Designing a minibinder against a bacterial anti-sigma factor antagonist

An arginine projects from a helix of this bacterial anti-sigma factor antagonist, placing a positive charge beside a patch of nonpolar side chains. A 66-residue minibinder lays two helices across that surface.

Target sequence: MEISEEIKGPALVMTLAGRLDSNTAPLLETRLPSRIEGNPATVIDLSQVSYVSSAGLRILLKGAKVAKASGNRLALCGLAPSVREVFDISGFTAIFAIEPDLVSALAAVG

Starting binder: SEEEEERLRELRRELYELARDLIEFALDQAPPEDRGRVVRRVRRRLARLLDFFMRDFLREAEEEEQ

A model of the two together, with the target as the first chain:
Amino acid sequence: MEISEEIKGPALVMTLAGRLDSNTAPLLETRLPSRIEGNPATVIDLSQVSYVSSAGLRILLKGAKVAKASGNRLALCGLAPSVREVFDISGFTAIFAIEPDLVSALAAVG
Amino acid sequence: SEEEEERLRELRRELYELARDLIEFALDQAPPEDRGRVVRRVRRRLARLLDFFMRDFLREAEEEEQ
Repeated sequence: MEISEEIKGPALVMTLAGRLDSNTAPLLETRLPSRIEGNPATVIDLSQVSYVSSAGLRILLKGAKVAKASGNRLALCGLAPSVREVFDISGFTAIFAIEPDLVSALAAVG
Repeated sequence: SEEEEERLRELRRELYELARDLIEFALDQAPPEDRGRVVRRVRRRLARLLDFFMRDFLREAEEEEQ
């Protein structure tokens, strides 16, 4: 899994590519909490992510906890249908601001 | 097999950890009178998550037998 980071306006955009599973979740875990704390807005672009495991869900939930604690904004975008399915099942659609694409997500956190 | 049993125990542990985190997060946001309803909703979601990831586990196990 690859992680790219770019500042776009007030937001840090983290673009993930590949699988977010138990083998790759630590890569996100080392970065996501500090990035959310350090930026007024963070967008996680999942458009290139094919799979999210239970370990991946835990790291994203940790991000939501950090965003709530810091008062900083967090949004997700670009969910593939299979990833959307697991988000629906877990109730993550009620926890996260989820937008169809990066432009919409940047507007939502802006 | 013993490998499949170990992978299943690992999946159960990971799902238990997720369950605990989801319950804590949901209860932190719920007023006290809603906590029973929140726990029941999360329990139903966890049952569905177990089914979802168990199907994935079984598919991978079948592929490894080839």

The arginine is the target's Arg58, which forms salt bridges with Glu17 and Asp21 on the binder's first helix. The second helix lies over the target's Val86, Ile89 and Ser90. All structures and binding outcomes here are computer predictions, not measurements. Each candidate is made from, and compared with, the best design so far, called the parent.

Q: Should I worry that L18P/F25I might wreck binding?

A: Yes, binding is predicted to worsen greatly. In the parent's first helix, Leu18 rests against the target's Ser54, Leu57 and Arg58, while Phe25 covers the target's Leu61, Ala64, Lys65 and Ile95. The candidate cannot be placed reliably on the target. Proline probably disrupts the helix, and isoleucine has less reach than phenylalanine, but their effects are not separated here.

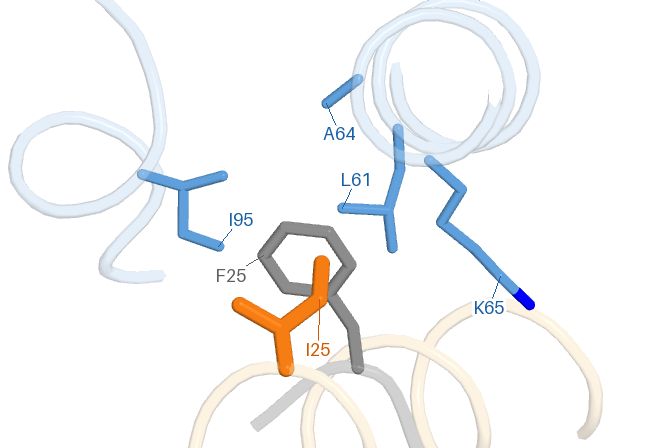
F25I, with the old side chain in gray, the new one in orange, and target residues Leu61, Ala64, Lys65 and Ile95 in blue. Dashes in these pictures mark polar contacts in a single prediction; only those that persist from model to model count as bonds in the text.

Q: Would ordering L49I give me a better binder?

A: No, an equivalent one is predicted, so the parent stays. Leu49, on the binder's second helix, touches the target's Ile89 and Ser90. Isoleucine keeps only the Ser90 contact, but its similar size and nonpolar character seem to suffice.

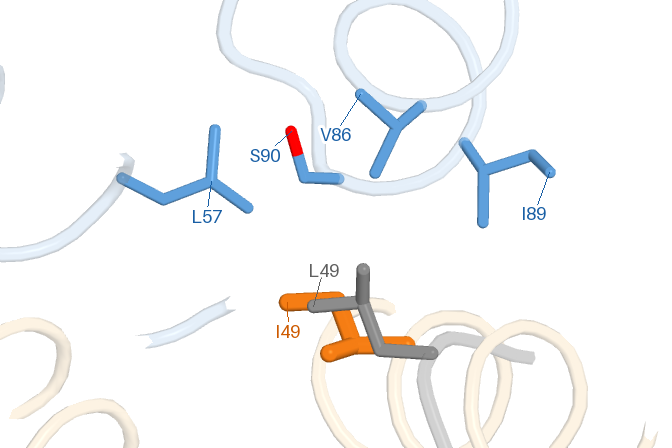
L49I beside the target's Leu57, Val86, Ile89 and Ser90.

Q: With E17T, would the binder hold the target more firmly?

A: No, it is expected to hold about as firmly as before. Threonine on the first helix still leans against the target's Arg58 but cannot form the salt bridge. Meanwhile, binder Glu14 gains contact with target Ala55, and binder Arg20 no longer sits near the like charge of target Arg58. These shifts may offset the loss.

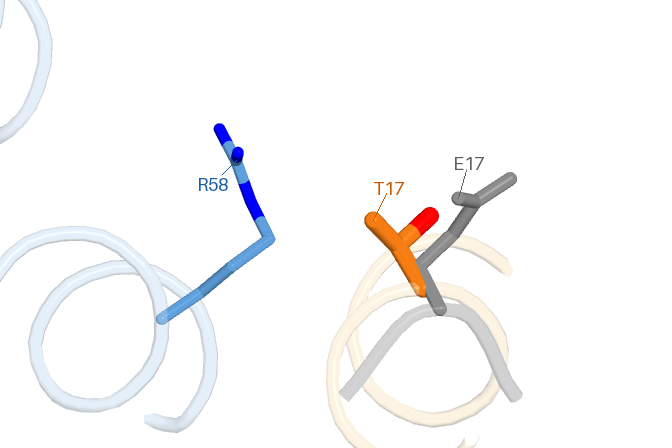
E17T beside the target's Arg58.

Q: Would you keep R12L/F53H or drop it?

A: Either way, predicted binding hardly shifts, and the parent stays. Binder position 12 makes no lasting target contact with either side chain. On the second helix, Phe53 nestles among the target's Ser53, Ser54, Leu57 and Val86, whereas histidine only grazes Ser54. The binder also loses hydrogen bonds to target Ser54 and Tyr51 and the contact between its Leu49 and target Ser90, while its Leu18 gains target Phe92. These contacts do not readily explain the even result.

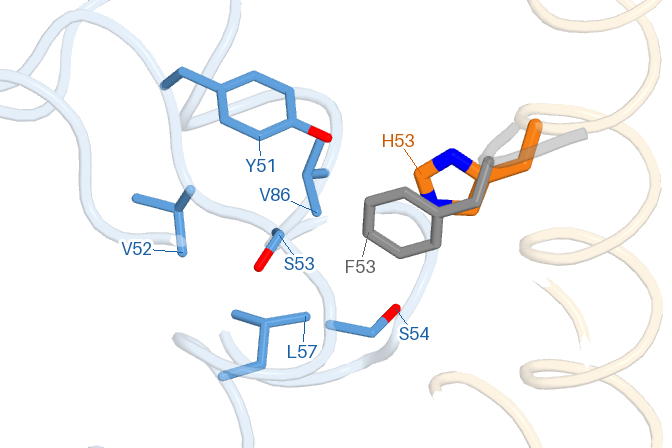
F53H among the target's Tyr51, Val52, Ser53, Ser54, Leu57 and Val86.

Q: Does L49F help or hurt?

A: It hurts predicted binding badly. The parent's Leu49 fits against the target's Ile89 and Ser90, but with phenylalanine no dependable complex emerges. Since isoleucine is tolerated, the ring may be too large or rigid for this space.

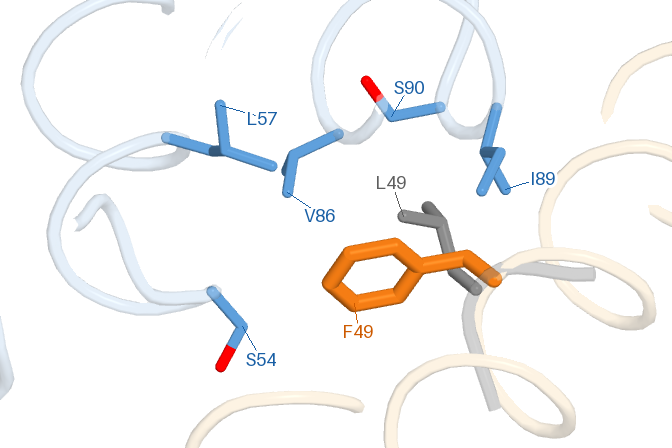
L49F with the target's Ser54, Leu57, Val86, Ile89 and Ser90.

Q: How does predicted affinity change with F53I?

A: It falls sharply. Without the binder's ring against the target's Ser53, Ser54, Leu57 and Val86, the bound arrangement becomes uncertain. Nonpolar character alone appears insufficient. Histidine is tolerated, so this position may suit a flat ring better than a branched side chain.

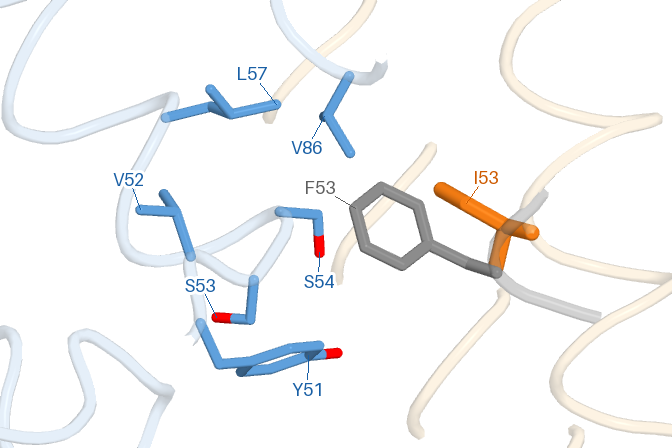
F53I with the target's Tyr51, Ser53, Ser54, Leu57 and Val86.

Q: Is there reason to fear that E14R/F25I might spoil binding?

A: Yes, binding is predicted to worsen. The parent's Glu14 hydrogen-bonds to target Ser54, and its Phe25 covers the patch around target Leu61. The new contacts cannot be assigned with confidence. Reversing a charge on the helix facing target Arg58 could be responsible, as could removing the ring. The milder decline than with L18P/F25I suggests that proline adds damage of its own.

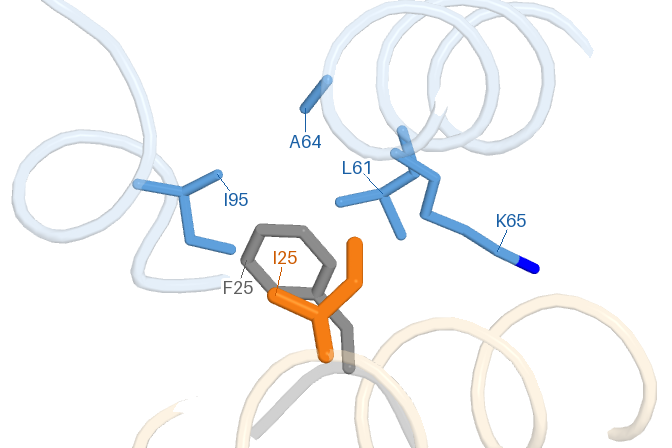
F25I facing the target's Leu61, Ala64, Lys65 and Ile95.

Q: If I order L49H, do I get a better binder?

A: No, a much worse one is predicted, with no trustworthy placement on the target. Histidine puts a polar ring where the binder's leucine meets target Ile89 and Ser90. Both rings tried here fare poorly, which points to a preference for a medium-sized aliphatic side chain.

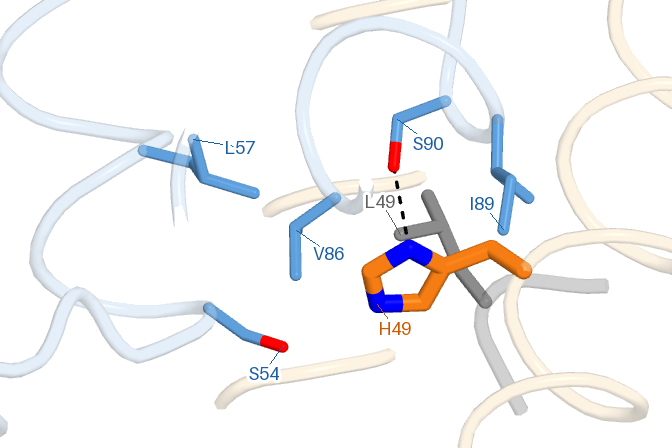
L49H near the target's Ser54, Leu57, Val86, Ile89 and Ser90.

Q: Would a binder carrying D21I/F53Q grip more firmly?

A: No, less firmly according to the prediction, and how it would sit is unclear. Isoleucine cannot reproduce the salt bridge from binder Asp21 to target Arg58. Glutamine replaces the binder's Phe53 ring with a flexible polar chain, probably a poor partner for target Leu57 and Val86. Either substitution could account for the decline.

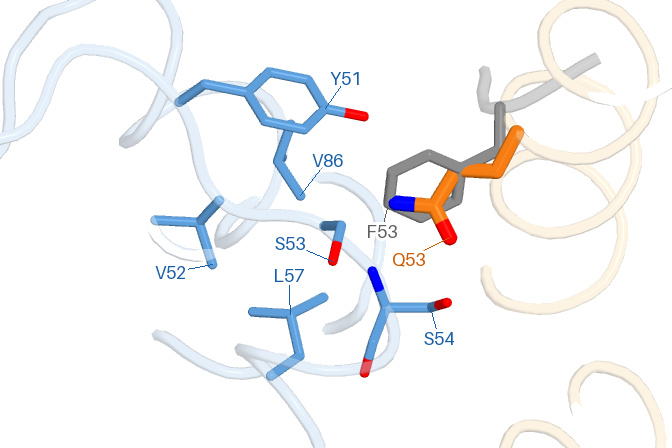
F53Q alongside the target's Tyr51, Ser53, Ser54, Leu57 and Val86.

Q: Is E33G one to keep or to drop?

A: Either would do, since computed binding is about the same, and the parent is retained. Neither glutamate nor glycine at this second-helix position has a steady contact with the target. Glycine can loosen a helix, but any such cost does not show here.

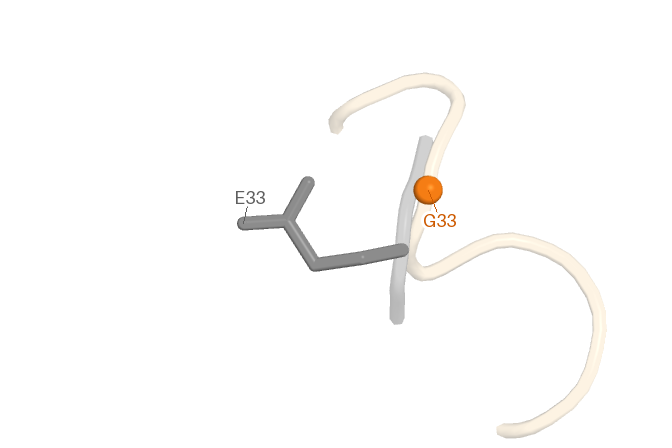
E33G, with no target residue near enough to draw.

Q: Does F25I/R45L help binding or hurt it?

A: It hurts predicted binding. In the parent, Phe25 lies over the target's Leu61 patch, and Arg45 on the second helix lies along the target's Ser90 and Gly91. Both replacements are shorter, and the candidate has no convincing bound position. Every candidate containing F25I has declined, which casts suspicion on that substitution without isolating it.

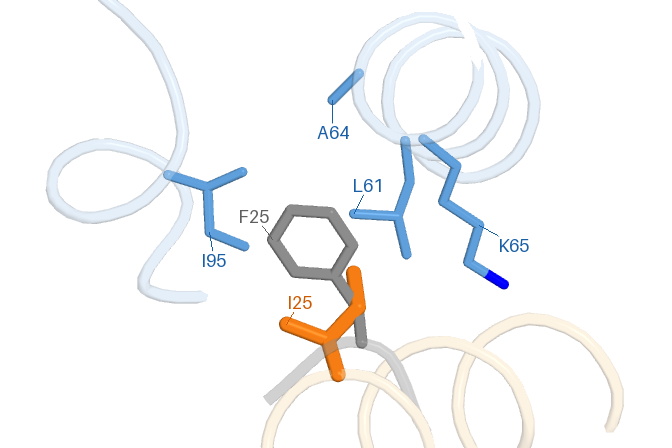
F25I next to the target's Leu61, Ala64, Lys65 and Ile95.

Q: What happens to predicted affinity with L15H?

A: It rises greatly, and this candidate becomes the parent. Like the leucine before it, His15 on the first helix only brushes the target's Ser54. Elsewhere, binder Glu14 trades its hydrogen bond to target Ser54 for contact with target Ala55. Binder Phe53 gains target Tyr51 and loses target Leu57, and binder Asp56 loses its hydrogen bond to that tyrosine. A polar side chain may suit the serine's surroundings better, but the contacts do not explain so large a gain.

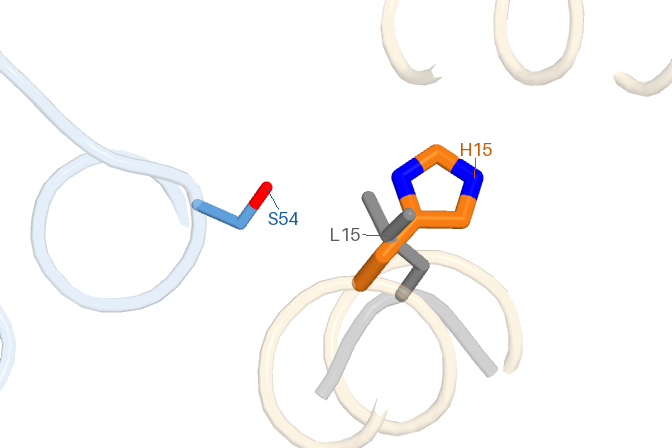
L15H beside the target's Ser54.

Q: Should I be concerned that E10R/E14D might ruin binding?

A: No, it is predicted to enhance it, and both substitutions are carried forward. In the new parent's first helix, Glu10 and Glu14 hydrogen-bond to Ser22 in a target loop, and Glu14 also presses against that serine and target Ala55. Afterward, binder Arg10 lies against the serine, while the shorter Asp14 keeps only the alanine contact. Losing hydrogen bonds is no obvious route to improvement, and neither substitution can be credited alone.

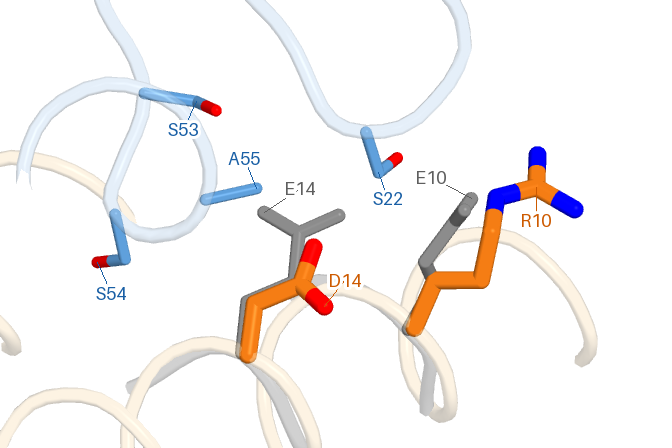
E10R and E14D with the target's Ser22, Ser53, Ser54 and Ala55.

Q: Would ordering F52R improve on the binder I have now?

A: Yes, a better binder is predicted, and it becomes the parent. Phe52 on the second helix contacts the target's Glu85, Val86 and Ile89. Arginine stays against Ile89 and forms a salt bridge with Glu85, plausibly a better match for a partly nonpolar, partly acidic surface. Binder His15 and Asp56 also gain hydrogen bonds to target Ser54 and Tyr51, respectively, and binder Phe53 regains target Leu57.

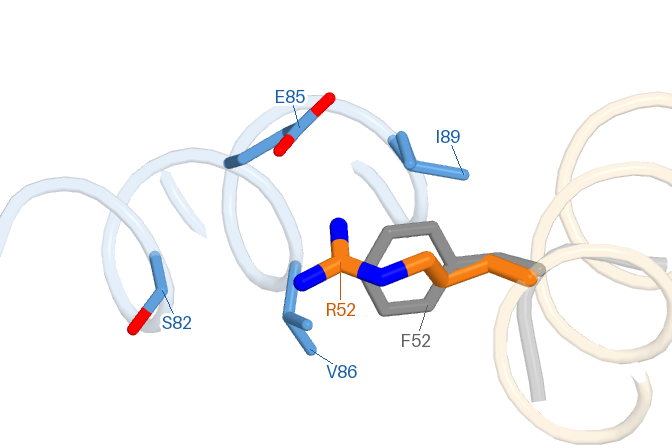
F52R facing the target's Ser82, Glu85, Val86 and Ile89.

Q: Would E17R/R48A make the binder hold on more firmly?

A: No, the modelled hold is about as firm as before, so the parent stays. Binder Arg17 still touches target Arg58, though the salt bridge is gone, and binder position 48 only skims target Ile89 with either side chain. Binder Leu18 picks up target Phe92 as binder Phe53 leaves target Leu57. Together with E17T, this suggests that the salt bridge from position 17 is dispensable.

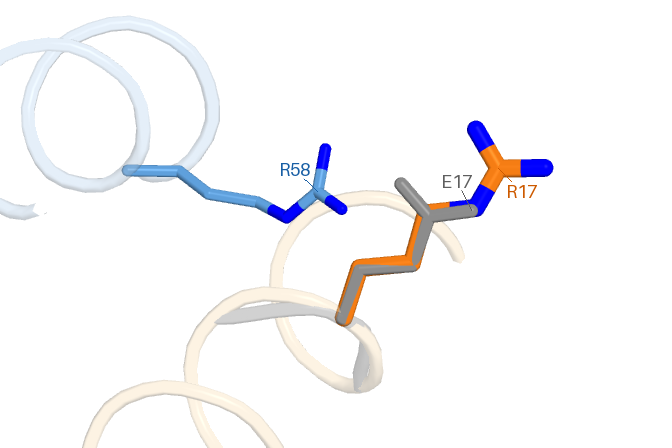
E17R beside the target's Arg58.

Q: Would you keep or drop R45L?

A: Drop it, because predicted binding suffers. Binder Arg45 reaches the target's Ser90 and Gly91, whereas leucine reaches only Ser90. Also lost are binder His15's hydrogen bond to target Ser54, binder Asp56's packing against target Tyr51, and binder Glu60's salt bridge with target Arg19. The long arginine may help seat the whole binder.

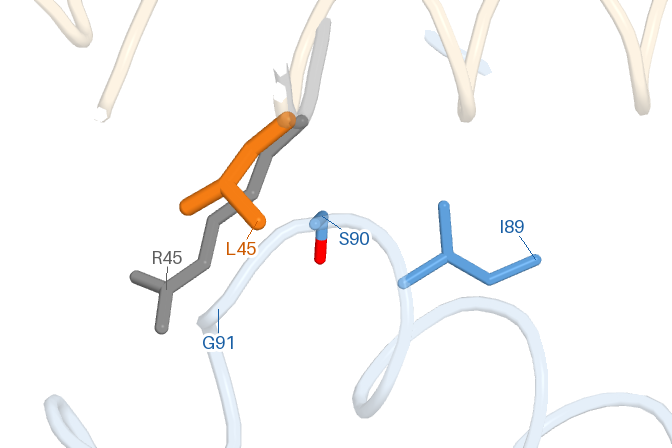
R45L near the target's Ile89, Ser90 and Gly91.

The best design carries E10R/E14D/L15H/F52R. It is predicted to bind far better than the starting binder, and its interface is modelled with confidence.

Final binder: SEEEEERLRRLRRDHYELARDLIEFALDQAPPEDRGRVVRRVRRRLARLLDRFMRDFLREAEEEEQ

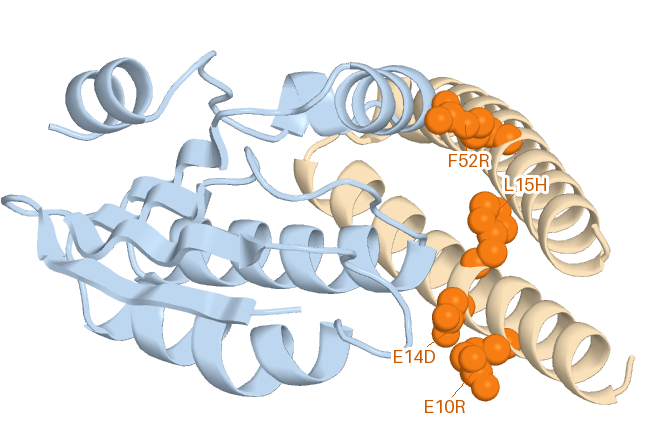
The final complex, with the target in pale blue, the binder in pale orange, and the side chains changed by E10R/E14D/L15H/F52R as orange spheres.

For this target, the predictions favor a closely fitted nonpolar core. The binder's Leu18, Leu22 and Phe25 cover the target's Leu57, Leu61, Phe92 and Ile95, although none of these binder positions is tested alone. Binder position 49 does best with leucine or isoleucine, and position 53 with a flat ring such as phenylalanine.

Around that core, they favor polar side chains on the binder: histidine at 15 beside target Ser54, arginine at 52 opposite target Glu85, arginine at 45 along target Ser90 and Gly91, and Arg10 with Asp14 as a pair. Binder Asp21 remains a partner for target Arg58, while position 17 can vary. The predictions argue against rings at binder position 49, isoleucine at 53 and leucine at 45. With less certainty, because they appear only in combinations, they also disfavor proline at 18, isoleucine at 21 or 25, arginine at 14 and glutamine at 53.